Client: The target is a DRBM domain-containing protein from leotiomyceta.

Target sequence: MPPSSPWQQRLEDVCREYSIQAPVFQIVSDRRGGRTAWSSVVQVYGRRIEARFWYDGKNLNNAKEDAAEAAYNWLSPYLQSTW

Starting minibinder: QSRSERIYERVQRFFELVARSLSPSTRARFAREASQAMGALRKLLRAFEADEDADEEDLLDDIVDLARAVIEGGAGGLSFTDDDARRFKRLLRQ

Here is the predicted structure of the unmutated complex.
Amino acid sequence: MPPSSPWQQRLEDVCREYSIQAPVFQIVSDRRGGRTAWSSVVQVYGRRIEARFWYDGKNLNNAKEDAAEAAYNWLSPYLQSTW
Amino acid sequence: QSRSERIYERVQRFFELVARSLSPSTRARFAREASQAMGALRKLLRAFEADEDADEEDLLDDIVDLARAVIEGGAGGLSFTDDDARRFKRLLRQ
């Protein structure tokens, strides 16, 4: 059974593997008409990495997954190239 | 104590109660997520206070969505069911 938040888990795991401080997710909101749109930013290894998209409230965890995927795709090859 | 302050304190107490039910390692991750969510909650409450036409039910729905994300993302696979959401919303409405 796949994990419910695979990119957040992968990002947490790679930080642990390289003894880097755990990622910190910030949730952001924006009201659009009568509905709230959500996104996320993750701070990891000295960078702020933003999710690509905005999501409705029931998909808020997808905003965190979006940011985590972007962070992992940047961080993992970077660490492999310097470690 | 204002309506917003009561809601803030209830969400904070709810997250504290959830945290106490978690293993030490999961608790640390959950605490980071909950802390960031309380900041987002403060922004929602400020926007609600500033808008005389704002609908409280929309605010409560946003808070429930925020809480679900914290629980399901931060507590190691802990479920936040539709029933949990309804009970939580009812608590906030009181």
């Amino acid at each position: 059974m796949p994990p419910s938040s695979p990119w957040q888990q992968r990002l947490e795991d790679v930080c642990r593997e390289y003894s880097i401080q755990a990622p910190v997710f910030q949730i952001v909101s924006d009201r659009r008409g009568g509905r709230t749109a959500w996104s996320s930013v993750v701070q990891v290894y000295g960078r702020r990495i933003e999710a690509r998209f905005w999501y409705d409230g029931k998909n808020l965890n997808n905003a965190k997954e979006d940011a985590a995927e972007a962070a992992y795709n940047w961080l993992s090859p970077y660490l492999q190239s310097t470690w | 104590q204002s309506r917003s302050e009561r809601i803030y304190e209830r969400v904070q107490r709810f997250f504290e109660l959830v945290a106490r039910s978690l293993s030490p390692s999961t608790r640390a991750r959950f605490a980071r997520e909950a802390s960031q969510a309380m900041g987002a909650l403060r922004k929602l409450l400020r926007a609600f206070e500033a808008d005389e036409d704002a609908d409280e039910e929309d605010l409560l729905d946003d808070i429930v969505d925020l809480a679900r994300a914290v629980i399901e993302g931060g507590a190691g696979g802990l479920s936040f069911t539709d029933d949990d959401a309804r009970r939580f919303k009812r608590l906030l409405r009181q």

Consultant: Every structure and outcome here is a computed prediction, with no binding measured.

Client: Claim: the binder with A40->I + K43->T and the starting design are predicted to bind about equally. True or false?

Consultant: False; the candidate is predicted to bind far worse. In the binder's second helix, A40 grazes target I27 and K43 has no stable contact. Afterward, the binder cannot be placed reliably. Isoleucine may crowd I27, but the two effects are not separated.

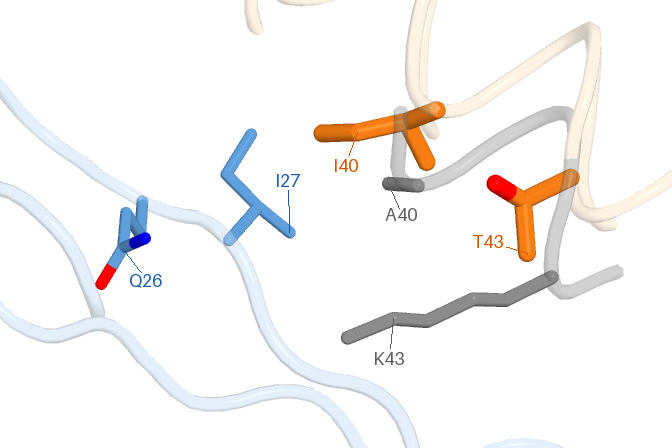
A40->I + K43->T beside target Q26 and I27, with old side chains gray, new ones orange and target residues blue. Throughout, dashed lines are the polar contacts of just the one model drawn; the description keeps to bonds found in a majority of the models.

Client: Should L44->M + L66->Y be considered a downgrade from the incumbent, our best design so far?

Consultant: Yes, a large predicted downgrade. Binder L44, in helix 2, rests against target W38, while binder L66, in helix 3, meets both I27 and W38. The candidate has no dependable pose, suggesting that this hydrophobic patch accommodates at least one replacement poorly.

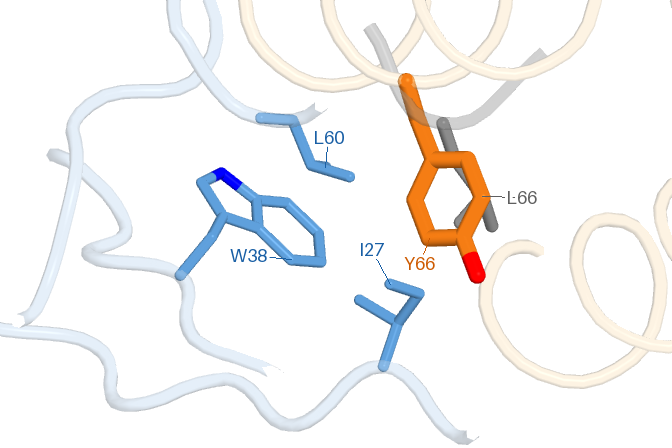
L66->Y beside target I27, W38 and L60.

Client: If we swap in R29->E + L66->Q, does the binder hold on any differently?

Consultant: Yes, it is predicted to lose much of its hold. Binder R29, in helix 2, only brushes target Q8 and Q9, and the candidate's placement is uncertain. Polar glutamine probably suits target I27 and W38 less than leucine does, though the charge reversal could also matter.

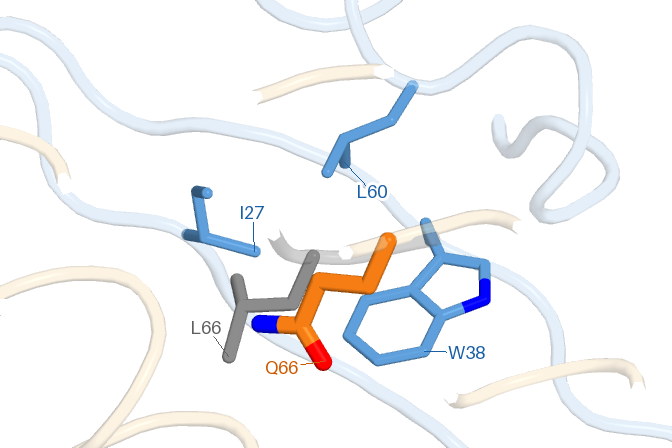
L66->Q beside target I27, W38 and L60.

Client: Is the E33->L + Q36->M candidate predicted to be the better binder?

Consultant: No, predicted far worse. In helix 2, binder E33 forms a salt bridge with target K64, which leucine merely skims. Binder Q36 lies against target V24 and F25; methionine reaches F25, Q26, I27 and K64. The pose shifts, adding contacts with target G34 and R35 but parting binder D62 from W38 and binder L66 from I27. The new contacts apparently cannot offset the losses.

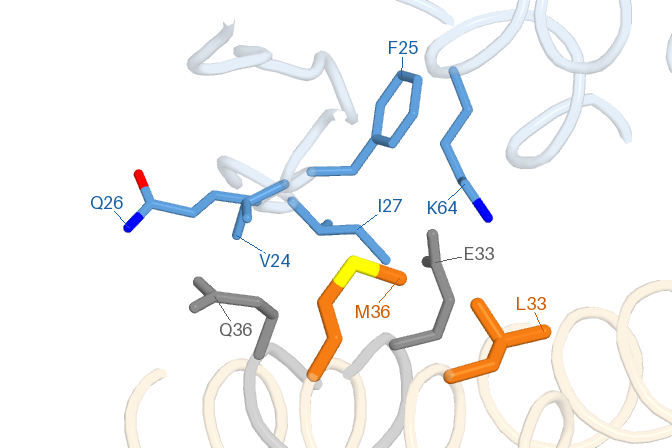
E33->L + Q36->M near target V24, F25, Q26, I27 and K64.

Client: Assess whether S21->R + V70->A damages binding.

Consultant: It doesn't; predicted binding improves, and this becomes the incumbent. Neither position, in helices 1 and 3 respectively, contacts the target steadily before or after, so the effect seems indirect. The pose shifts: binder Q36 leaves target V24 and hydrogen-bonds to K64, binder A69 gains a backbone hydrogen bond to target N61, and binder R68 approaches the similarly charged target K58. Neither substitution can be credited alone.

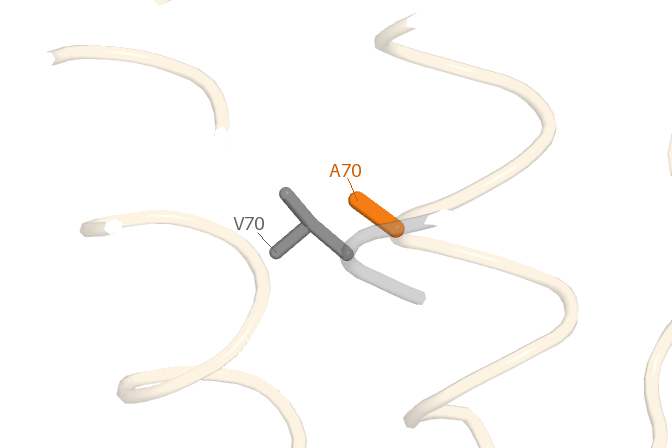
V70->A, with no target residue close enough to draw.

Client: Claim: the L59->A candidate and the new incumbent have about equal predicted binding. True or false?

Consultant: False; the candidate's is far worse. Neither side chain at this helix 3 position has a lasting target contact, so contacts do not explain it. Leucine might support the binder's own fold.

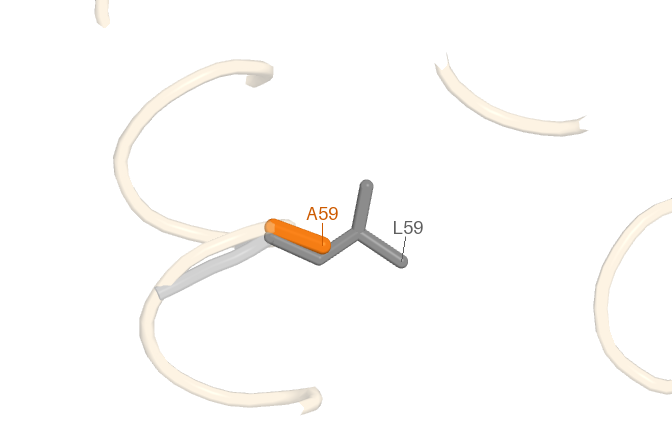
L59->A, with no target residue near enough to show.

Client: Would Q36->D + L44->M count as a downgrade?

Consultant: Yes, a predicted downgrade. Binder Q36 meets target F25 and I27 and hydrogen-bonds to K64; the shorter aspartate meets Q26 and I27, bonding to the latter's backbone. Methionine presses against target W38, which binder L44 only brushes in this incumbent. The shifted pose gains some contacts, but binder D58 and D62 lose their salt bridges to target R31, which pairs with binder D51 instead.

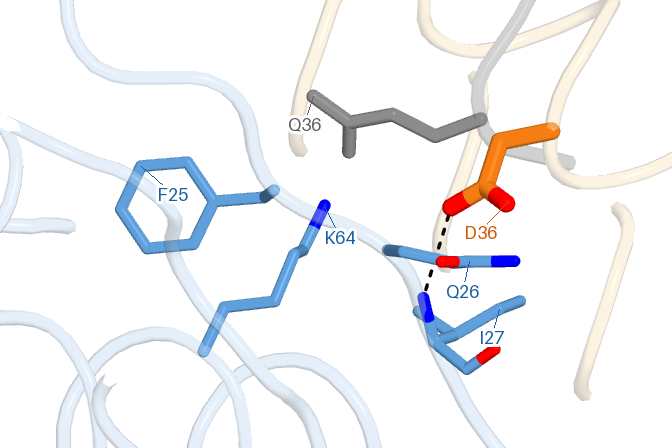
Q36->D beside target F25, Q26, I27 and K64.

Client: Does Q36->N + L44->S change the binder's hold?

Consultant: Yes, the modelled hold weakens. Asparagine only grazes target F25 and I27 and lacks the hydrogen bond to K64. Serine gives up leucine's light contact with target S29 and W38. Both replacements may be too short to reach their partners well.

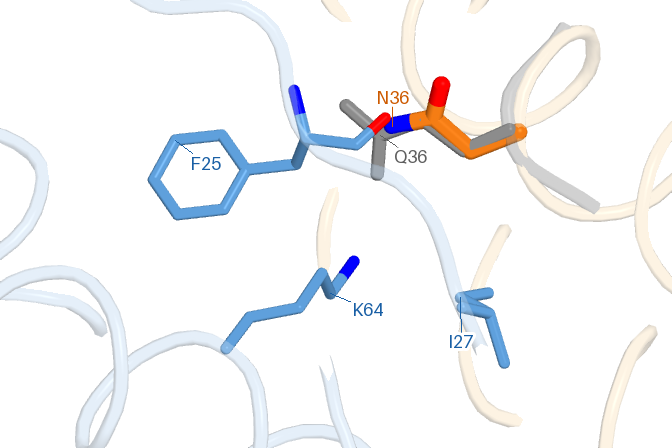
Q36->N beside target F25, I27 and K64.

Client: Is L44->P + R68->V predicted to give a better binder?

Consultant: No, predicted worse. Proline keeps faint contact with target S29 and W38 but may distort helix 2. Valine removes a positive charge near target K58, which now pairs with binder D65. Although binder K43 gains a hydrogen bond, salt bridges to target E12 and R31 disappear, as does the backbone bond to target N61.

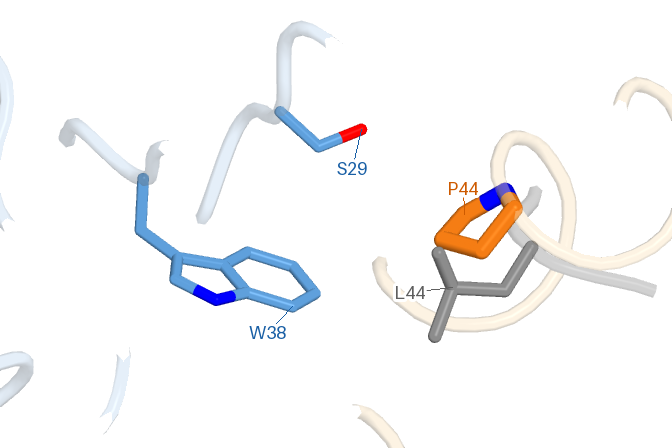
L44->P beside target S29 and W38.

Client: Assess whether R29->H + D62->H harms binding.

Consultant: It does; predicted binding suffers greatly. In the incumbent, binder R29 forms a salt bridge with target E12. Binder D62, in helix 3, pairs with target R31, hydrogen-bonds to T36 and sits against T36 and W38. Histidine, usually uncharged, is probably a poor stand-in for either, and no reliable pose emerges.

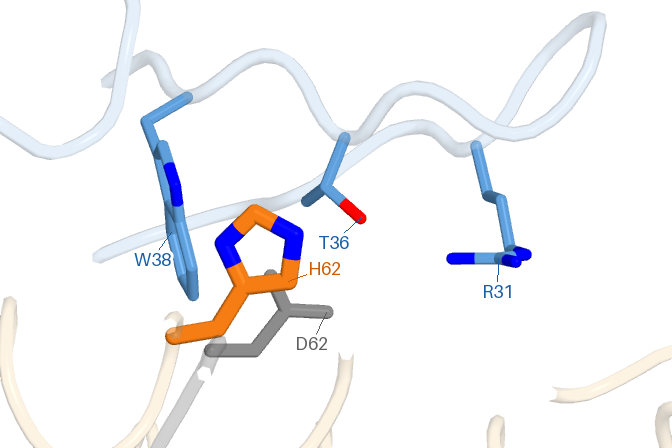
D62->H beside target R31, T36 and W38.

Client: Claim: Q36->V + D62->A leaves predicted binding about the same. True or false?

Consultant: False; it is predicted to bind worse. The binder adopts a different pose, in which valine has no stable target contact and alanine lies against target I27. Neither side chain can make the polar bonds to target K64, R31 or T36, which may explain the move.

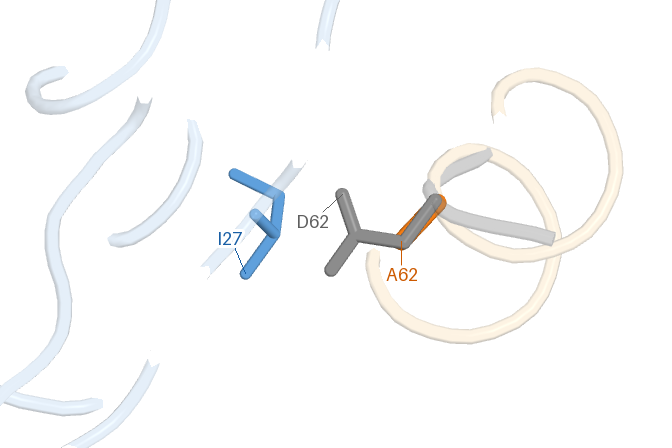
D62->A near target I27, with the old binder laid onto the new pose.

Client: Should we regard D62->F + G73->L as a downgrade?

Consultant: Yes, a severe one in the prediction. The binder docks differently, with phenylalanine against target F25, Q26, I27, L60 and K64 instead of aspartate's partners. Binder position 73, in helix 3, trades a faint contact with target N61 for one with Q21. Extensive contact around one ring apparently does not compensate for the lost arrangement.

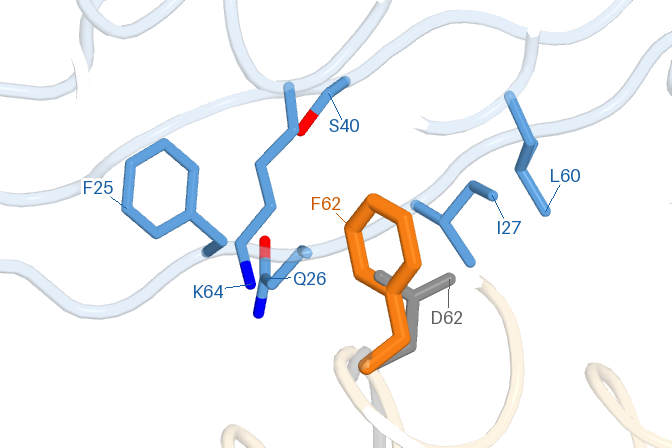
D62->F near target F25, I27, L60 and K64, with the old binder laid onto the new pose.

Client: With D58->L + D62->L, does the binder hold on any differently?

Consultant: Yes, its expected hold is far weaker, and its placement is unresolved. Both helix 3 aspartates form salt bridges with target R31. Leucine is similar in shape but uncharged, suggesting that this part of the target wants an acidic partner.

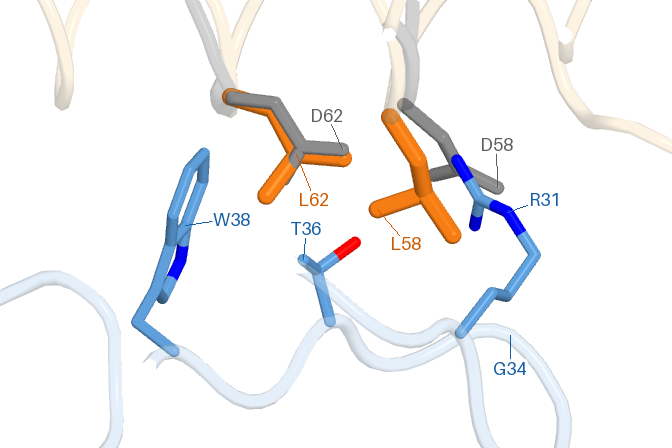
D58->L + D62->L near target R31, G34, T36 and W38, with the candidate laid onto the earlier pose.

Client: Is L44->M alone predicted to make a better binder?

Consultant: No, predicted far worse. Methionine settles against target W38, whereas leucine only skims S29 and W38. That closer contact does not explain the loss, but here the methionine alone is responsible.

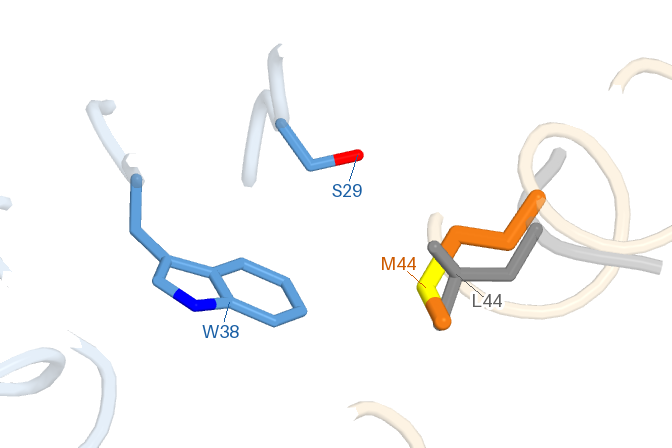
L44->M beside target S29 and W38.

Client: Assess whether G73->A damages binding.

Consultant: It doesn't; computed binding improves, and the substitution is kept. Alanine retains glycine's light contact with target N61 and also brushes K64, while binder R68 no longer sits close to target K58. Alanine may steady helix 3, and reduced charge repulsion may help.

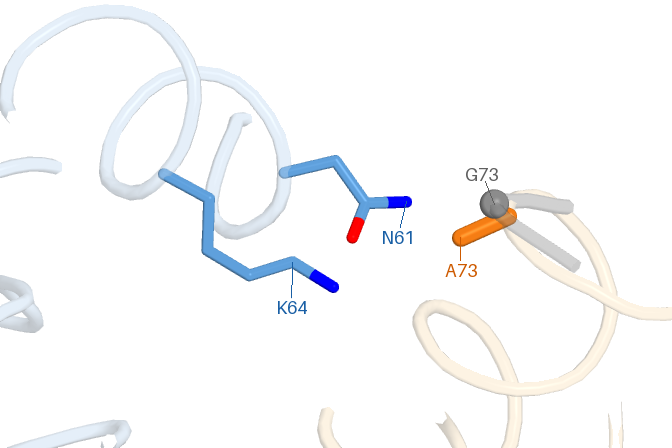
G73->A beside target N61 and K64.

Client: Claim: the E33->N candidate matches this incumbent in predicted binding. True or false?

Consultant: False; it is predicted to bind worse. The salt bridge to target K64 becomes a hydrogen bond. Together with the earlier leucine candidate, this suggests that negative charge matters at binder position 33.

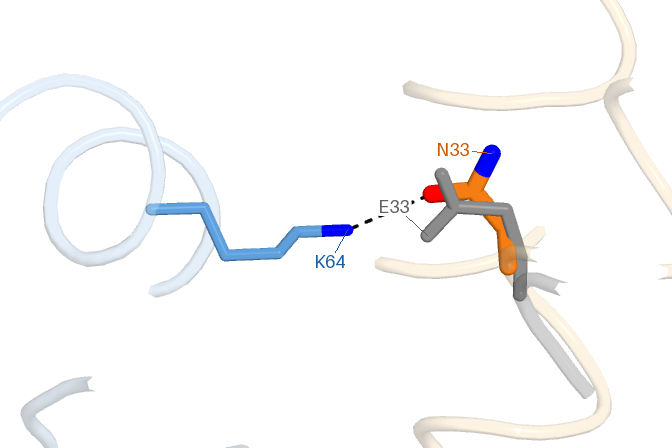
E33->N beside target K64.

Client: Is Q36->E + A47->R a downgrade from the incumbent?

Consultant: No, a predicted upgrade, and both are carried forward. Glutamate keeps glutamine's length, turns the hydrogen bond with target K64 into a salt bridge and rests against F25. Farther along helix 2, where binder A47 has no stable contact, arginine hydrogen-bonds to target S29, including its backbone. Either or both could supply the gain.

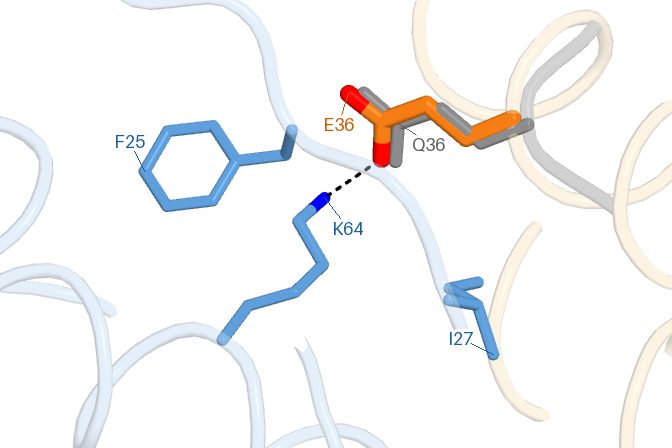
Q36->E beside target F25, I27 and K64.

Client: If we swap in L66->I, does the hold change?

Consultant: Yes, it is predicted to loosen. Isoleucine keeps contact with target W38 but loses I27, and binder E36 comes away from target F25. Both side chains are hydrophobic, so the difference probably lies in where they branch.

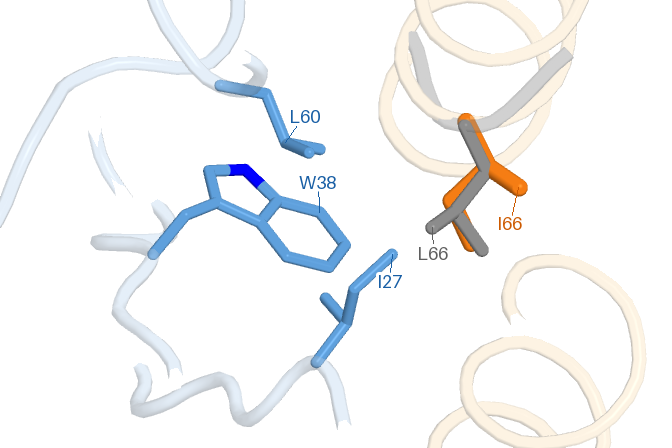
L66->I beside target I27, W38 and L60.

Client: Is the R47->S + E72->P candidate predicted to bind better?

Consultant: No, predicted worse. Serine loses arginine's hydrogen bonds to target S29. Proline drops a faint contact with target N61, and binder A69 loses its backbone bond to that residue, perhaps because helix 3 is disturbed. Either substitution could be at fault.

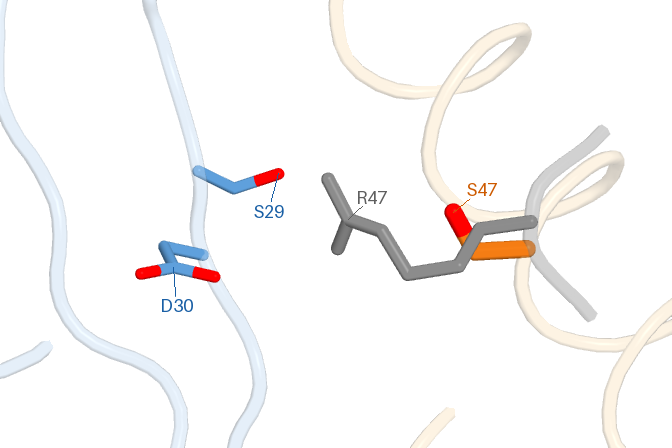
R47->S beside target S29 and D30.

Client: Which design comes out best overall?

Consultant: The one carrying S21->R + Q36->E + A47->R + V70->A + G73->A. It is predicted to bind far better than the start, with a confidently modelled interface.

Final sequence: QSRSERIYERVQRFFELVARRLSPSTRARFAREASEAMGALRKLLRRFEADEDADEEDLLDDIVDLARAAIEAGAGGLSFTDDDARRFKRLLRQ

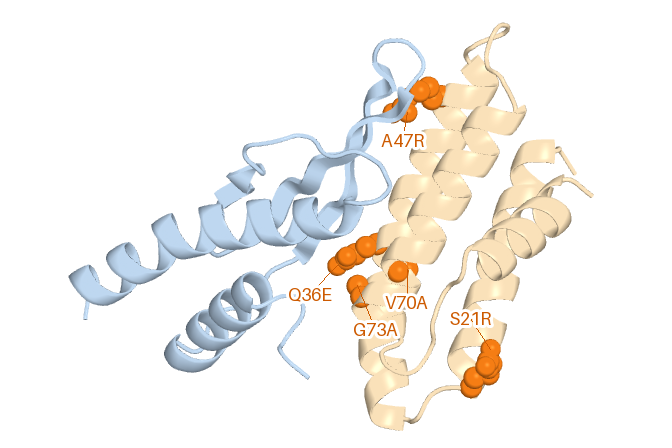
The whole final complex, with the target pale blue, the binder pale orange and side chains that differ from the start as orange spheres.

Client: What does this target want from a binder?

Consultant: The predictions favor a closely fitted hydrophobic center on binder helices 2 and 3: A40 against target I27, L44 against W38, L66 against both, and A69 against target L60, with a backbone bond to N61.

Around it, they favor matched polar partners. Binder E33 and E36 pair with target K64, binder D58 pairs with target R31, and binder D62 hydrogen-bonds to target T36 while touching W38. The binder's long R47 reaches target S29, and its D65 rests on target G57. Alanine is preferred to glycine at binder position 73, and binder L59 and the R21 and A70 pair are worth keeping despite having no steady target contact.

The predictions disfavor removing the acids at binder positions 33, 58 and 62, shortening side chain 36 or putting proline into these helices, although most of that evidence comes from paired substitutions. At binder L44 and L66, even conservative replacements made alone lower predicted binding.